# Editing a minibinder against a Methylobacter nucleotidyltransferase family protein

The target, a nucleotidyltransferase family protein from Methylobacter sp., or possibly one domain of it: MSTSNNYQLSGLLKKQAKARQQRALSLANQAMAMMREKGIDVRLFGSILTNDFKSHSDVDFLIISCPDEWRYTIESYIESIMLDIPFDVAYLDELPPEYKERLNINIQG

The starting design, a minibinder of 94 residues: SIADMPFRVQLRDENGELLHNFTIRKDRLKPLKVQFEGRKYEIRRVGDTVEVYEVDVEKGKVVEERYLKTLRAELGKVNTLRVNGLQILLSVIQ

The predicted pose of the binder on its target:
């Protein structure tokens, strides 16, 4: 049954946000595959894993362990893969303890 | 305010050729970490500025850092640091 224009617009916007999220996940999975090939242990965290990923949201990568030679080059490689999708990189060994606890709750591969 | 806006940080070589194009938001937790011709840099956002350091790293840890410059993000302007054949360009994403 047809609803008001507001309900139709809301449904379209949700479809568009979900499609963008699925594209961001596809690119993020490619970036993680590249990182894992180099021996980097990486996970996604944050809104990319939830129903709250928005058009301006970053994809958040958590690097759990990283060979020393990649720490200062890997973000450049990620940038090349992520195209127009903004992202951020965090290293587990550089995070405050309270943030680590929050990430354990929200980390899914 | 400019301190709330996302910044564009571009890395270019000495000939101006684009190497990388990063976005740094106000809530970024840790420095942007980059390497160029064997030298390591950290680009650390502080409000409406970025502070640029060259760093020495041993076993994944910064053991020495050398302050290079503070670049201020300004609407409609590109502010540049040229160092060791690298150009670091800062602008505001509007």
């Amino acid at each position: 049954m047809s609803t008001s224009n507001n309900y139709q617009l809301s449904g379209l916007l949700k479809k568009q946000a979900k499609a963008r999220q699925q594209r961001a996940l596809s690119l993020a999975n490619q970036a993680m595959a590249m990182m894992r090939e180099k021996g980097i242990d990486v996970r996604l965290f944050g809104s990319i894993l939830t129903n709250d990923f928005k058009s301006h949201s970053d994809v958040d990568f958590l690097i759990i362990s990283c060979p020393d030679e990649w720490r200062y080059t890997i973000e450049s490689y990620i940038e090349s893969i992520m195209l127009d999708i903004p992202f951020d990189v965090a290293y587990l060994d550089e995070l405050p303890p309270e943030y680590k606890e929050r990430l354990n709750i929200n980390i899914q591969g | 305010s400019i301190a709330d806006m996302p910044f564009r940080v571009q890395l270019r070589d000495e000939n101006g050729e684009l190497l990388h194009n990063f976005t740094i938001r106000k809530d970024r937790l840790k420095p942007l970490k980059v390497q160029f011709e064997g030298r390591k840099y950290e680009i650390r956002r502080v409000g409406d500025t970025v502070e640029v350091y060259e760093v020495d790293v041993e076993k994944g840890k910064v053991v020495e850092e050398r302050y290079l410059k503070t670049l201020r993000a300004e609407l409609g302007k590109v502010n540049t640091l040229r160092v060791n054949g690298l150009q670091i360009l800062l602008s505001v994403i509007q």

The site on the target combined a helical face carrying Glu75, Ser76 and Glu79, a strand running through Asp88 and Tyr91, and nearby residues including Asp58, Tyr72, Glu94 and Leu95. It was rich in acidic side chains, with aromatic and aliphatic patches among them. The binder met it with several strands and a loop that included its residues 25 to 30.

All structures and outcomes here were computed, and nothing was measured in a laboratory. Each trial edited the best design so far, called the parent, and was compared with it.

## The acidic patches and the target's Tyr72

Trial 1 combined R25N and E42F, and predicted affinity was far lower. In the parent, the binder's loop residue Arg25 formed a salt bridge with target Asp58 and a hydrogen bond to the backbone of target His56. Binder Glu42, on the fourth strand, lay against target Tyr72 and hydrogen-bonded to it. Asparagine is shorter than arginine and uncharged, while phenylalanine replaces a carboxylate with a bulky ring. The variant could not be placed reliably on the target, and this trial alone could not separate the two edits. Neither was kept.

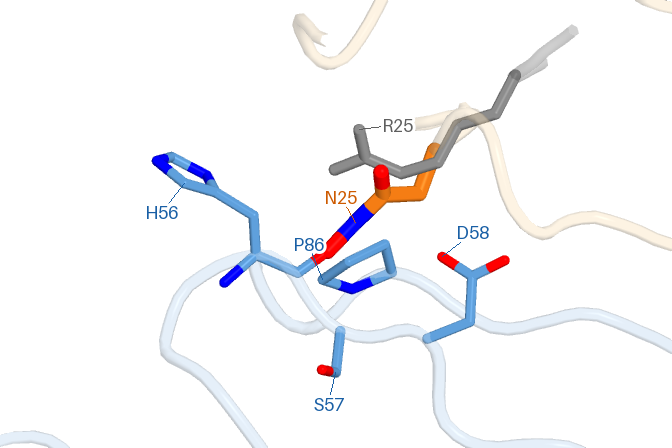
R25N beside target His56, Ser57, Asp58 and Pro86, with the old side chain in gray, the new one in orange and target residues in blue. Throughout, dashed lines are the polar contacts of just the one model drawn; the discussion ignores those that don't recur across predictions.

Trial 2 made R28L in the same loop, and predicted affinity was about unchanged. Binder Arg28 had formed salt bridges with target Glu75 and Asp88. Leucine gave these up but still rested against Asp88, and binder Lys30 gained a contact with target Val89. Exposed salt bridges often contribute less than their appearance suggests, because water already solvates both partners well, and that may have applied here. The parent stayed as it was.

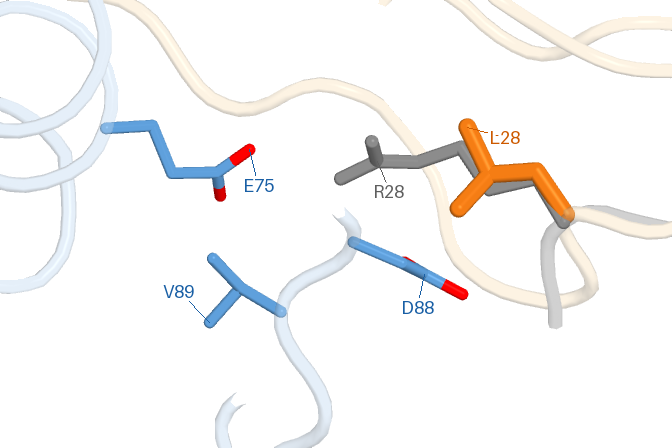
R28L with target Glu75, Asp88 and Val89.

Trial 3 made E42F alone, and the variant was expected to be a far weaker binder. Binder Glu42 had touched and hydrogen-bonded to target Tyr72, but with phenylalanine no dependable model of the complex emerged. Binder Gln35, Lys40, Val55 and Val57 also gathered around that tyrosine, so a rigid ring may have been hard to accommodate. E42F was discarded. Since it was enough by itself to cause a large predicted loss, the effect of R25N in trial 1 remained unknown.

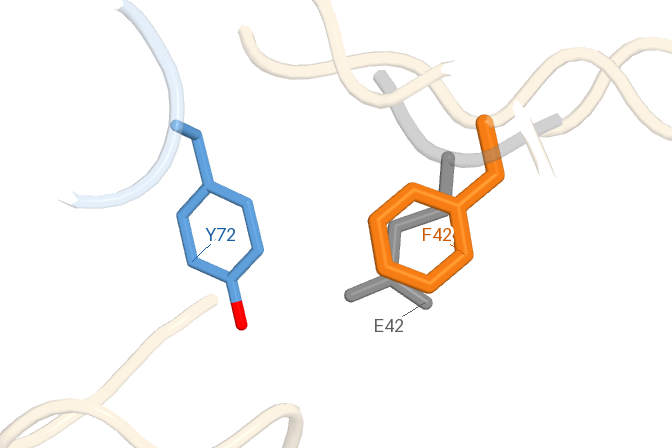
E42F beside target Tyr72.

## Around the target's Tyr91, Glu94 and Leu95

Trial 4 paired R25K with K30Y, and the design was predicted to bind more tightly. Binder Lys25 kept the hydrogen bond to the backbone of target His56, stayed against Asp58 and also reached Pro86, although the salt bridge with Asp58 was absent from this model. At binder position 30, lysine had lain against target Glu94, whereas tyrosine leaned on Leu95. Added nonpolar contact at either position could have helped, but the gain belonged to the pair. This design became the parent.

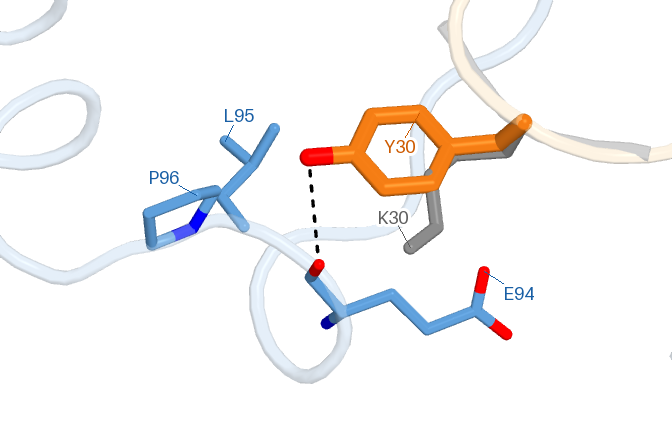
K30Y with target Glu94, Leu95 and Pro96.

Trial 5 made K33W on the binder's third strand, and predicted affinity decreased sharply. Binder Lys33 had run along target Arg71, Tyr72 and Tyr91 and formed a salt bridge with Glu94. Lysine suits such a spot because its flexible hydrocarbon stem can lie against rings while its charged tip meets an acid. Tryptophan is broad, rigid and neutral. The variant had no trustworthy binding arrangement, so bulk and lost charge both remained possible causes. Lys33 was retained.

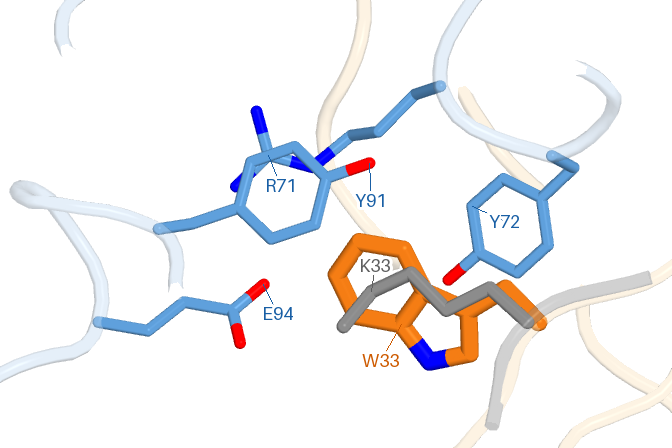
K33W, laid onto the parent's pose, with target Arg71, Tyr72, Tyr91 and Glu94.

Trial 6 made K40Y on the fourth strand, and the design was an equally good predicted binder. Both the old lysine and the new tyrosine rested against target Tyr72. A ring was therefore tolerated at binder position 40, unlike phenylalanine at position 42, but it seemed to offer nothing beyond what the lysine stem supplied. The edit was not carried forward.

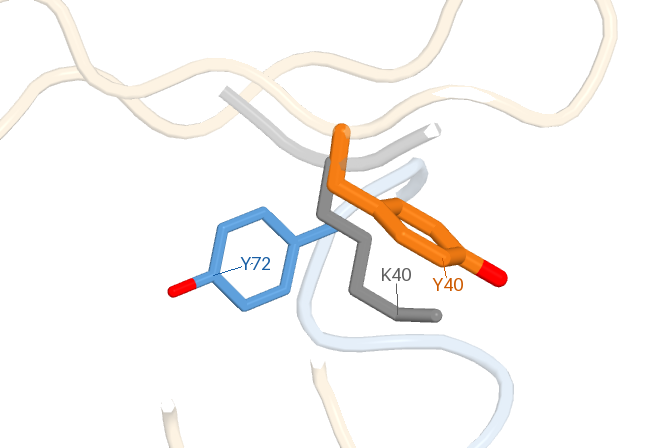
K40Y beside target Tyr72.

Trial 7 made Y30S, and predicted affinity increased. Binder Tyr30 had leaned on target Leu95. Serine instead formed hydrogen bonds with the backbone of target Tyr91 and with Glu94, while the neighboring binder Leu29 gained contacts with target Ala90 and Leu95. The small side chain probably let the loop settle closer, adding polar bonds while Leu29 took over the nonpolar contact. Shrinking a residue can thus enrich an interface through its neighbors. The design with Lys25 and Ser30 became the parent.

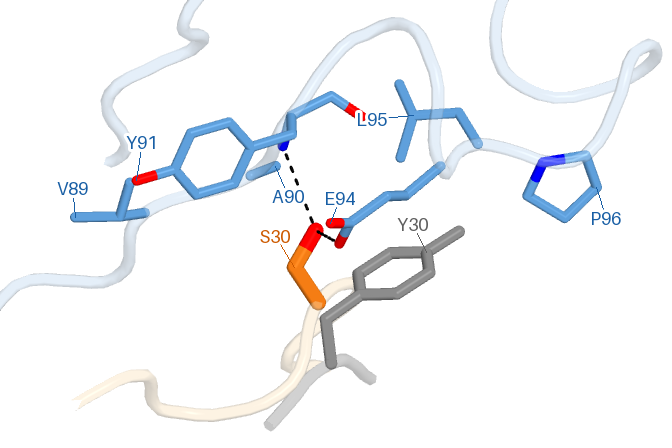
Y30S with target Val89, Ala90, Tyr91, Glu94, Leu95 and Pro96.

## Along the target's Ser76 and Glu79

Trial 8 combined N21T and V62T, and predicted affinity held steady. Binder Asn21, on the second strand, had only grazed target Glu79, and with threonine the backbone there formed a hydrogen bond to it. Binder position 62, on the sixth strand, stayed at the fringe of target Tyr72 with either side chain. Both positions were peripheral, which may explain why the added bond brought no clear benefit. Neither edit was kept.

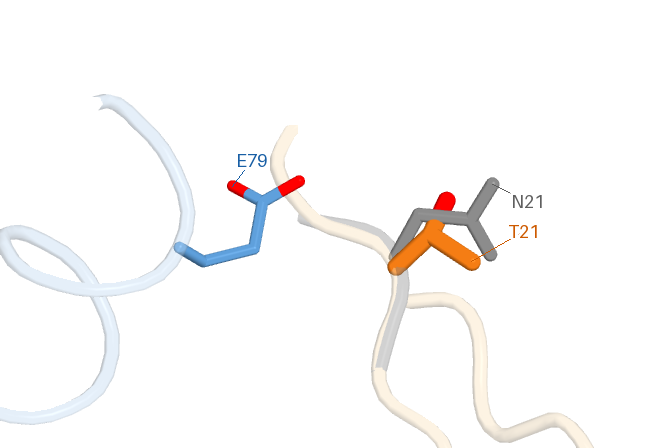
N21T beside target Glu79.

Trial 9 made H20Y on the second strand, and the design was predicted to bind about as tightly as the parent. Binder His20 had hydrogen-bonded to target Ser76 and Glu79. Tyrosine lay against both without those bonds, and the backbone of binder Asn21 gained a hydrogen bond to Glu79. The new contacts apparently made up for the old ones. His20 remained.

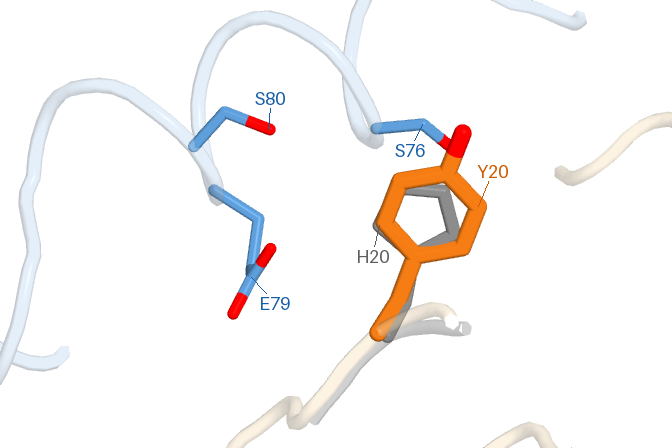
H20Y with target Ser76, Glu79 and Ser80.

Trial 10 paired F22Y with K33Y, and the variant was a far poorer predicted binder. Binder Phe22 had covered target Glu75, Ser76 and Glu79, and tyrosine there lost touch with Ser76. Binder Tyr33 kept the contacts with target Arg71, Tyr72 and Tyr91, but exchanged the Glu94 salt bridge for hydrogen bonds to Arg71 and Glu94. Elsewhere, binder His20 lost its bond to target Ser76, and binder Thr23 left target Pro86.

Tyr33 looked well connected and even removed a positive charge near target Arg71, so contacts alone were a poor guide to the size of the loss. A second setback involving an aromatic at position 33 cast suspicion on K33Y, but the changes along the second strand could equally implicate F22Y. Both were dropped.

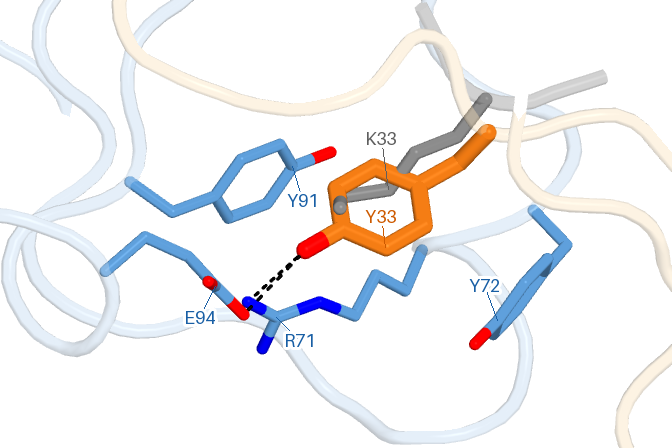
K33Y with target Arg71, Tyr72, Tyr91 and Glu94.

Trial 11 made N21K, and predicted affinity was essentially the same. A lysine near target Glu79 might have formed a salt bridge, but like the asparagine it only brushed that residue. Binder His20 again lost its hydrogen bond to target Ser76, suggesting that this bond mattered little by itself. The parent was unchanged.

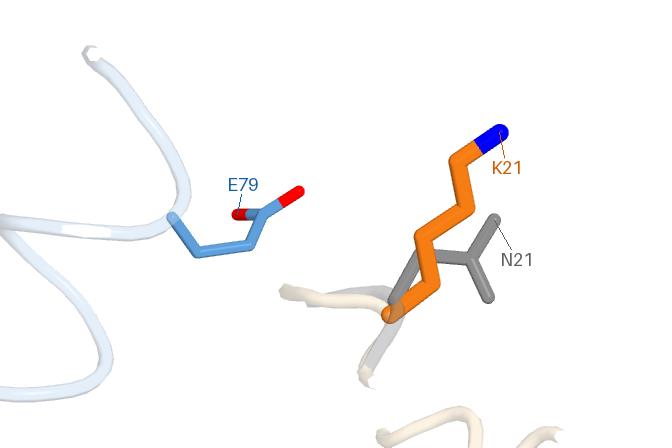
N21K beside target Glu79.

## The target's Asp88 and the surroundings of Tyr72

Trial 12 combined D27G and R28K, and the variant was expected to be neither a stronger nor a weaker binder. Binder Asp27 had sat near the like charge of target Asp88, whereas glycine made no lasting contact. Binder Lys28 preserved the salt bridges with target Glu75 and Asp88 and added a hydrogen bond to the backbone of Val89. The backbone of binder Lys33 also gained a bond to Glu75. These changes looked favorable, and the contacts did not explain the lack of a gain. Neither edit was adopted.

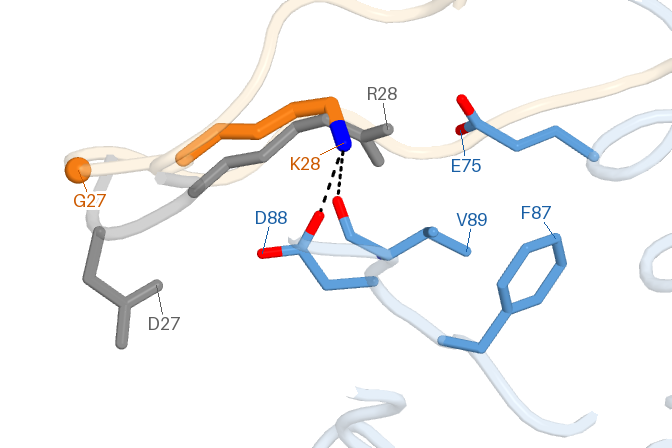
R28K and D27G with target Glu75, Phe87, Asp88 and Val89.

Trial 13 made E42L, and predicted affinity stayed level. Leucine lost the hydrogen bond that binder Glu42 had made to target Tyr72 and only skimmed the ring. That bond was therefore dispensable in this parent, which suggested that the large loss with E42F had come from phenylalanine's size or shape. Glu42 stayed in place.

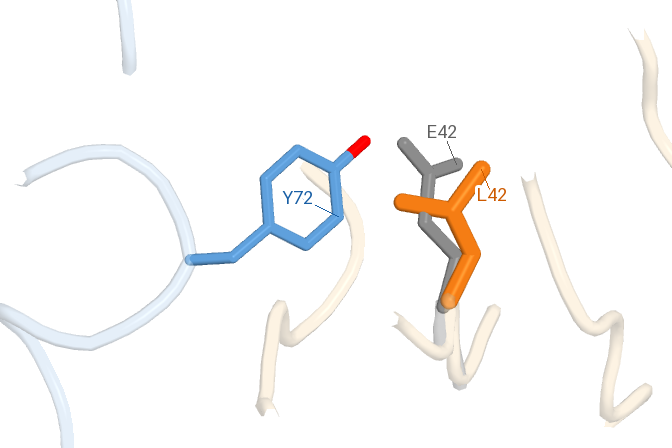
E42L beside target Tyr72.

Trial 14 paired K33R with V34L, and the design was a comparable predicted binder. Binder Arg33 kept the salt bridge with target Glu94 and the contacts with Arg71 and Tyr72, but no longer lay against Tyr91. Binder Leu34, like the valine, had only marginal contact with target Tyr72 and Ser76. Binder Asn21 gained a backbone hydrogen bond to target Glu79, and binder His20 lost its bond to Ser76. The result was consistent with position 33 preferring a long, flexible, positive side chain. The edits were not retained.

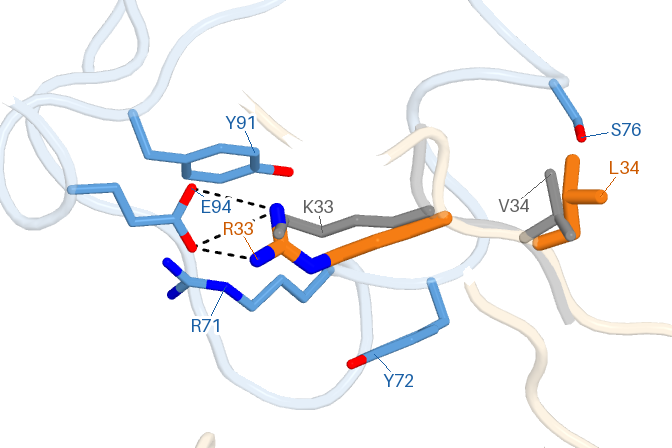
K33R and V34L with target Arg71, Tyr72, Ser76, Tyr91 and Glu94.

## The target's Asp68 and Glu75

Trial 15 made K59H in another binder loop, and predicted affinity showed no clear change. Both lysine and histidine sat at the very edge of target Asp68. The hydrogen bond to that acid came from the backbone of neighboring binder Gly60, so the side chain at position 59 probably had little to contribute. The parent stood.

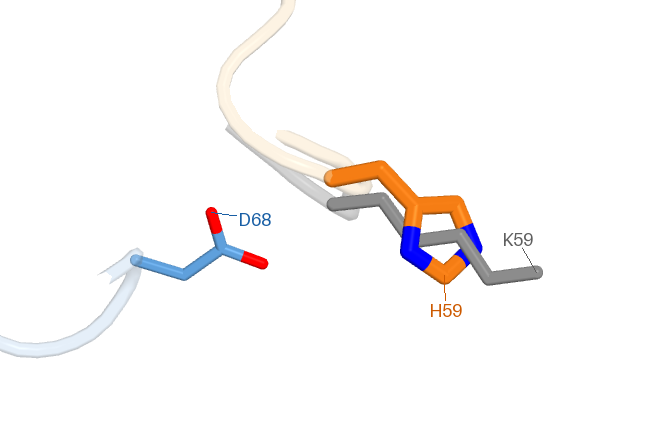
K59H beside target Asp68.

Trial 16 combined F22E and R28Q, and the design was predicted to bind more weakly. Binder Glu22 brought a negative charge close to target Glu75 and lost the contacts that phenylalanine had made with Ser76 and Glu79. Binder Gln28 still touched target Asp88 but formed no salt bridges. Binder His20 lost its bond to target Ser76, while binder Thr23 and Leu32 parted from target Pro86 and Glu75, respectively. Because R28L had been tolerated in an earlier parent, F22E was the likelier cause, although it was never tested alone. Both edits were discarded.

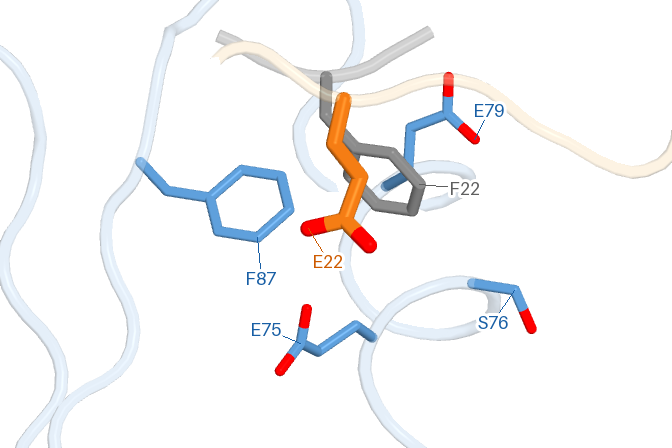
F22E with target Glu75, Ser76, Glu79 and Phe87.

## The whole interface

The best design came from trial 7 and differed from the start by R25K and K30S, the latter reached by way of tyrosine. It was expected to be a far stronger binder than the starting design. Its interface was modelled with confidence and included a salt bridge between binder Lys25 and target Asp58.

Its sequence: SIADMPFRVQLRDENGELLHNFTIKKDRLSPLKVQFEGRKYEIRRVGDTVEVYEVDVEKGKVVEERYLKTLRAELGKVNTLRVNGLQILLSVIQ

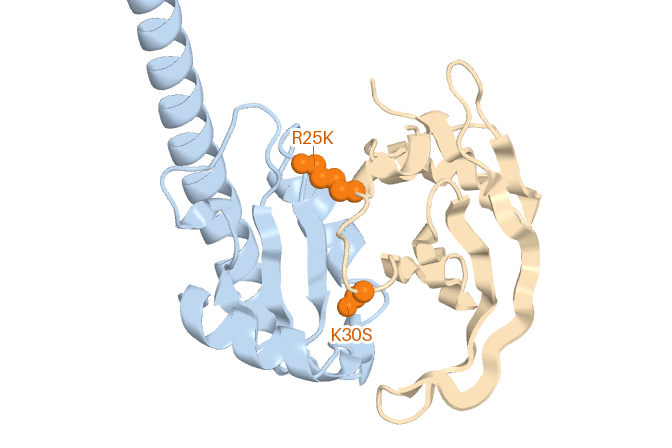
The final complex, with the target in pale blue, the binder in pale orange and the side chains that differ from the start as orange spheres.

The predictions favored a small polar side chain at binder position 30, where serine bonded to target Glu94 and the Tyr91 backbone while binder Leu29 covered target Ala90, Leu95 and Tyr99. They supported lysine at binder position 25, facing target His56 and Asp58, though its own contribution was never isolated. They also favored keeping a flexible positive residue at binder position 33 to reach target Glu94, and phenylalanine at binder position 22 over the target's helical face.

Binder positions 20, 21, 28, 40 and 59 tolerated substitutions without a predicted gain, and position 42 accepted either glutamate or leucine beside target Tyr72. The clearest things to avoid were phenylalanine at binder position 42 and tryptophan at 33. With less certainty, since these edits came in pairs, the predictions also argued against tyrosine at 22 or 33 and an acid at 22 next to target Glu75.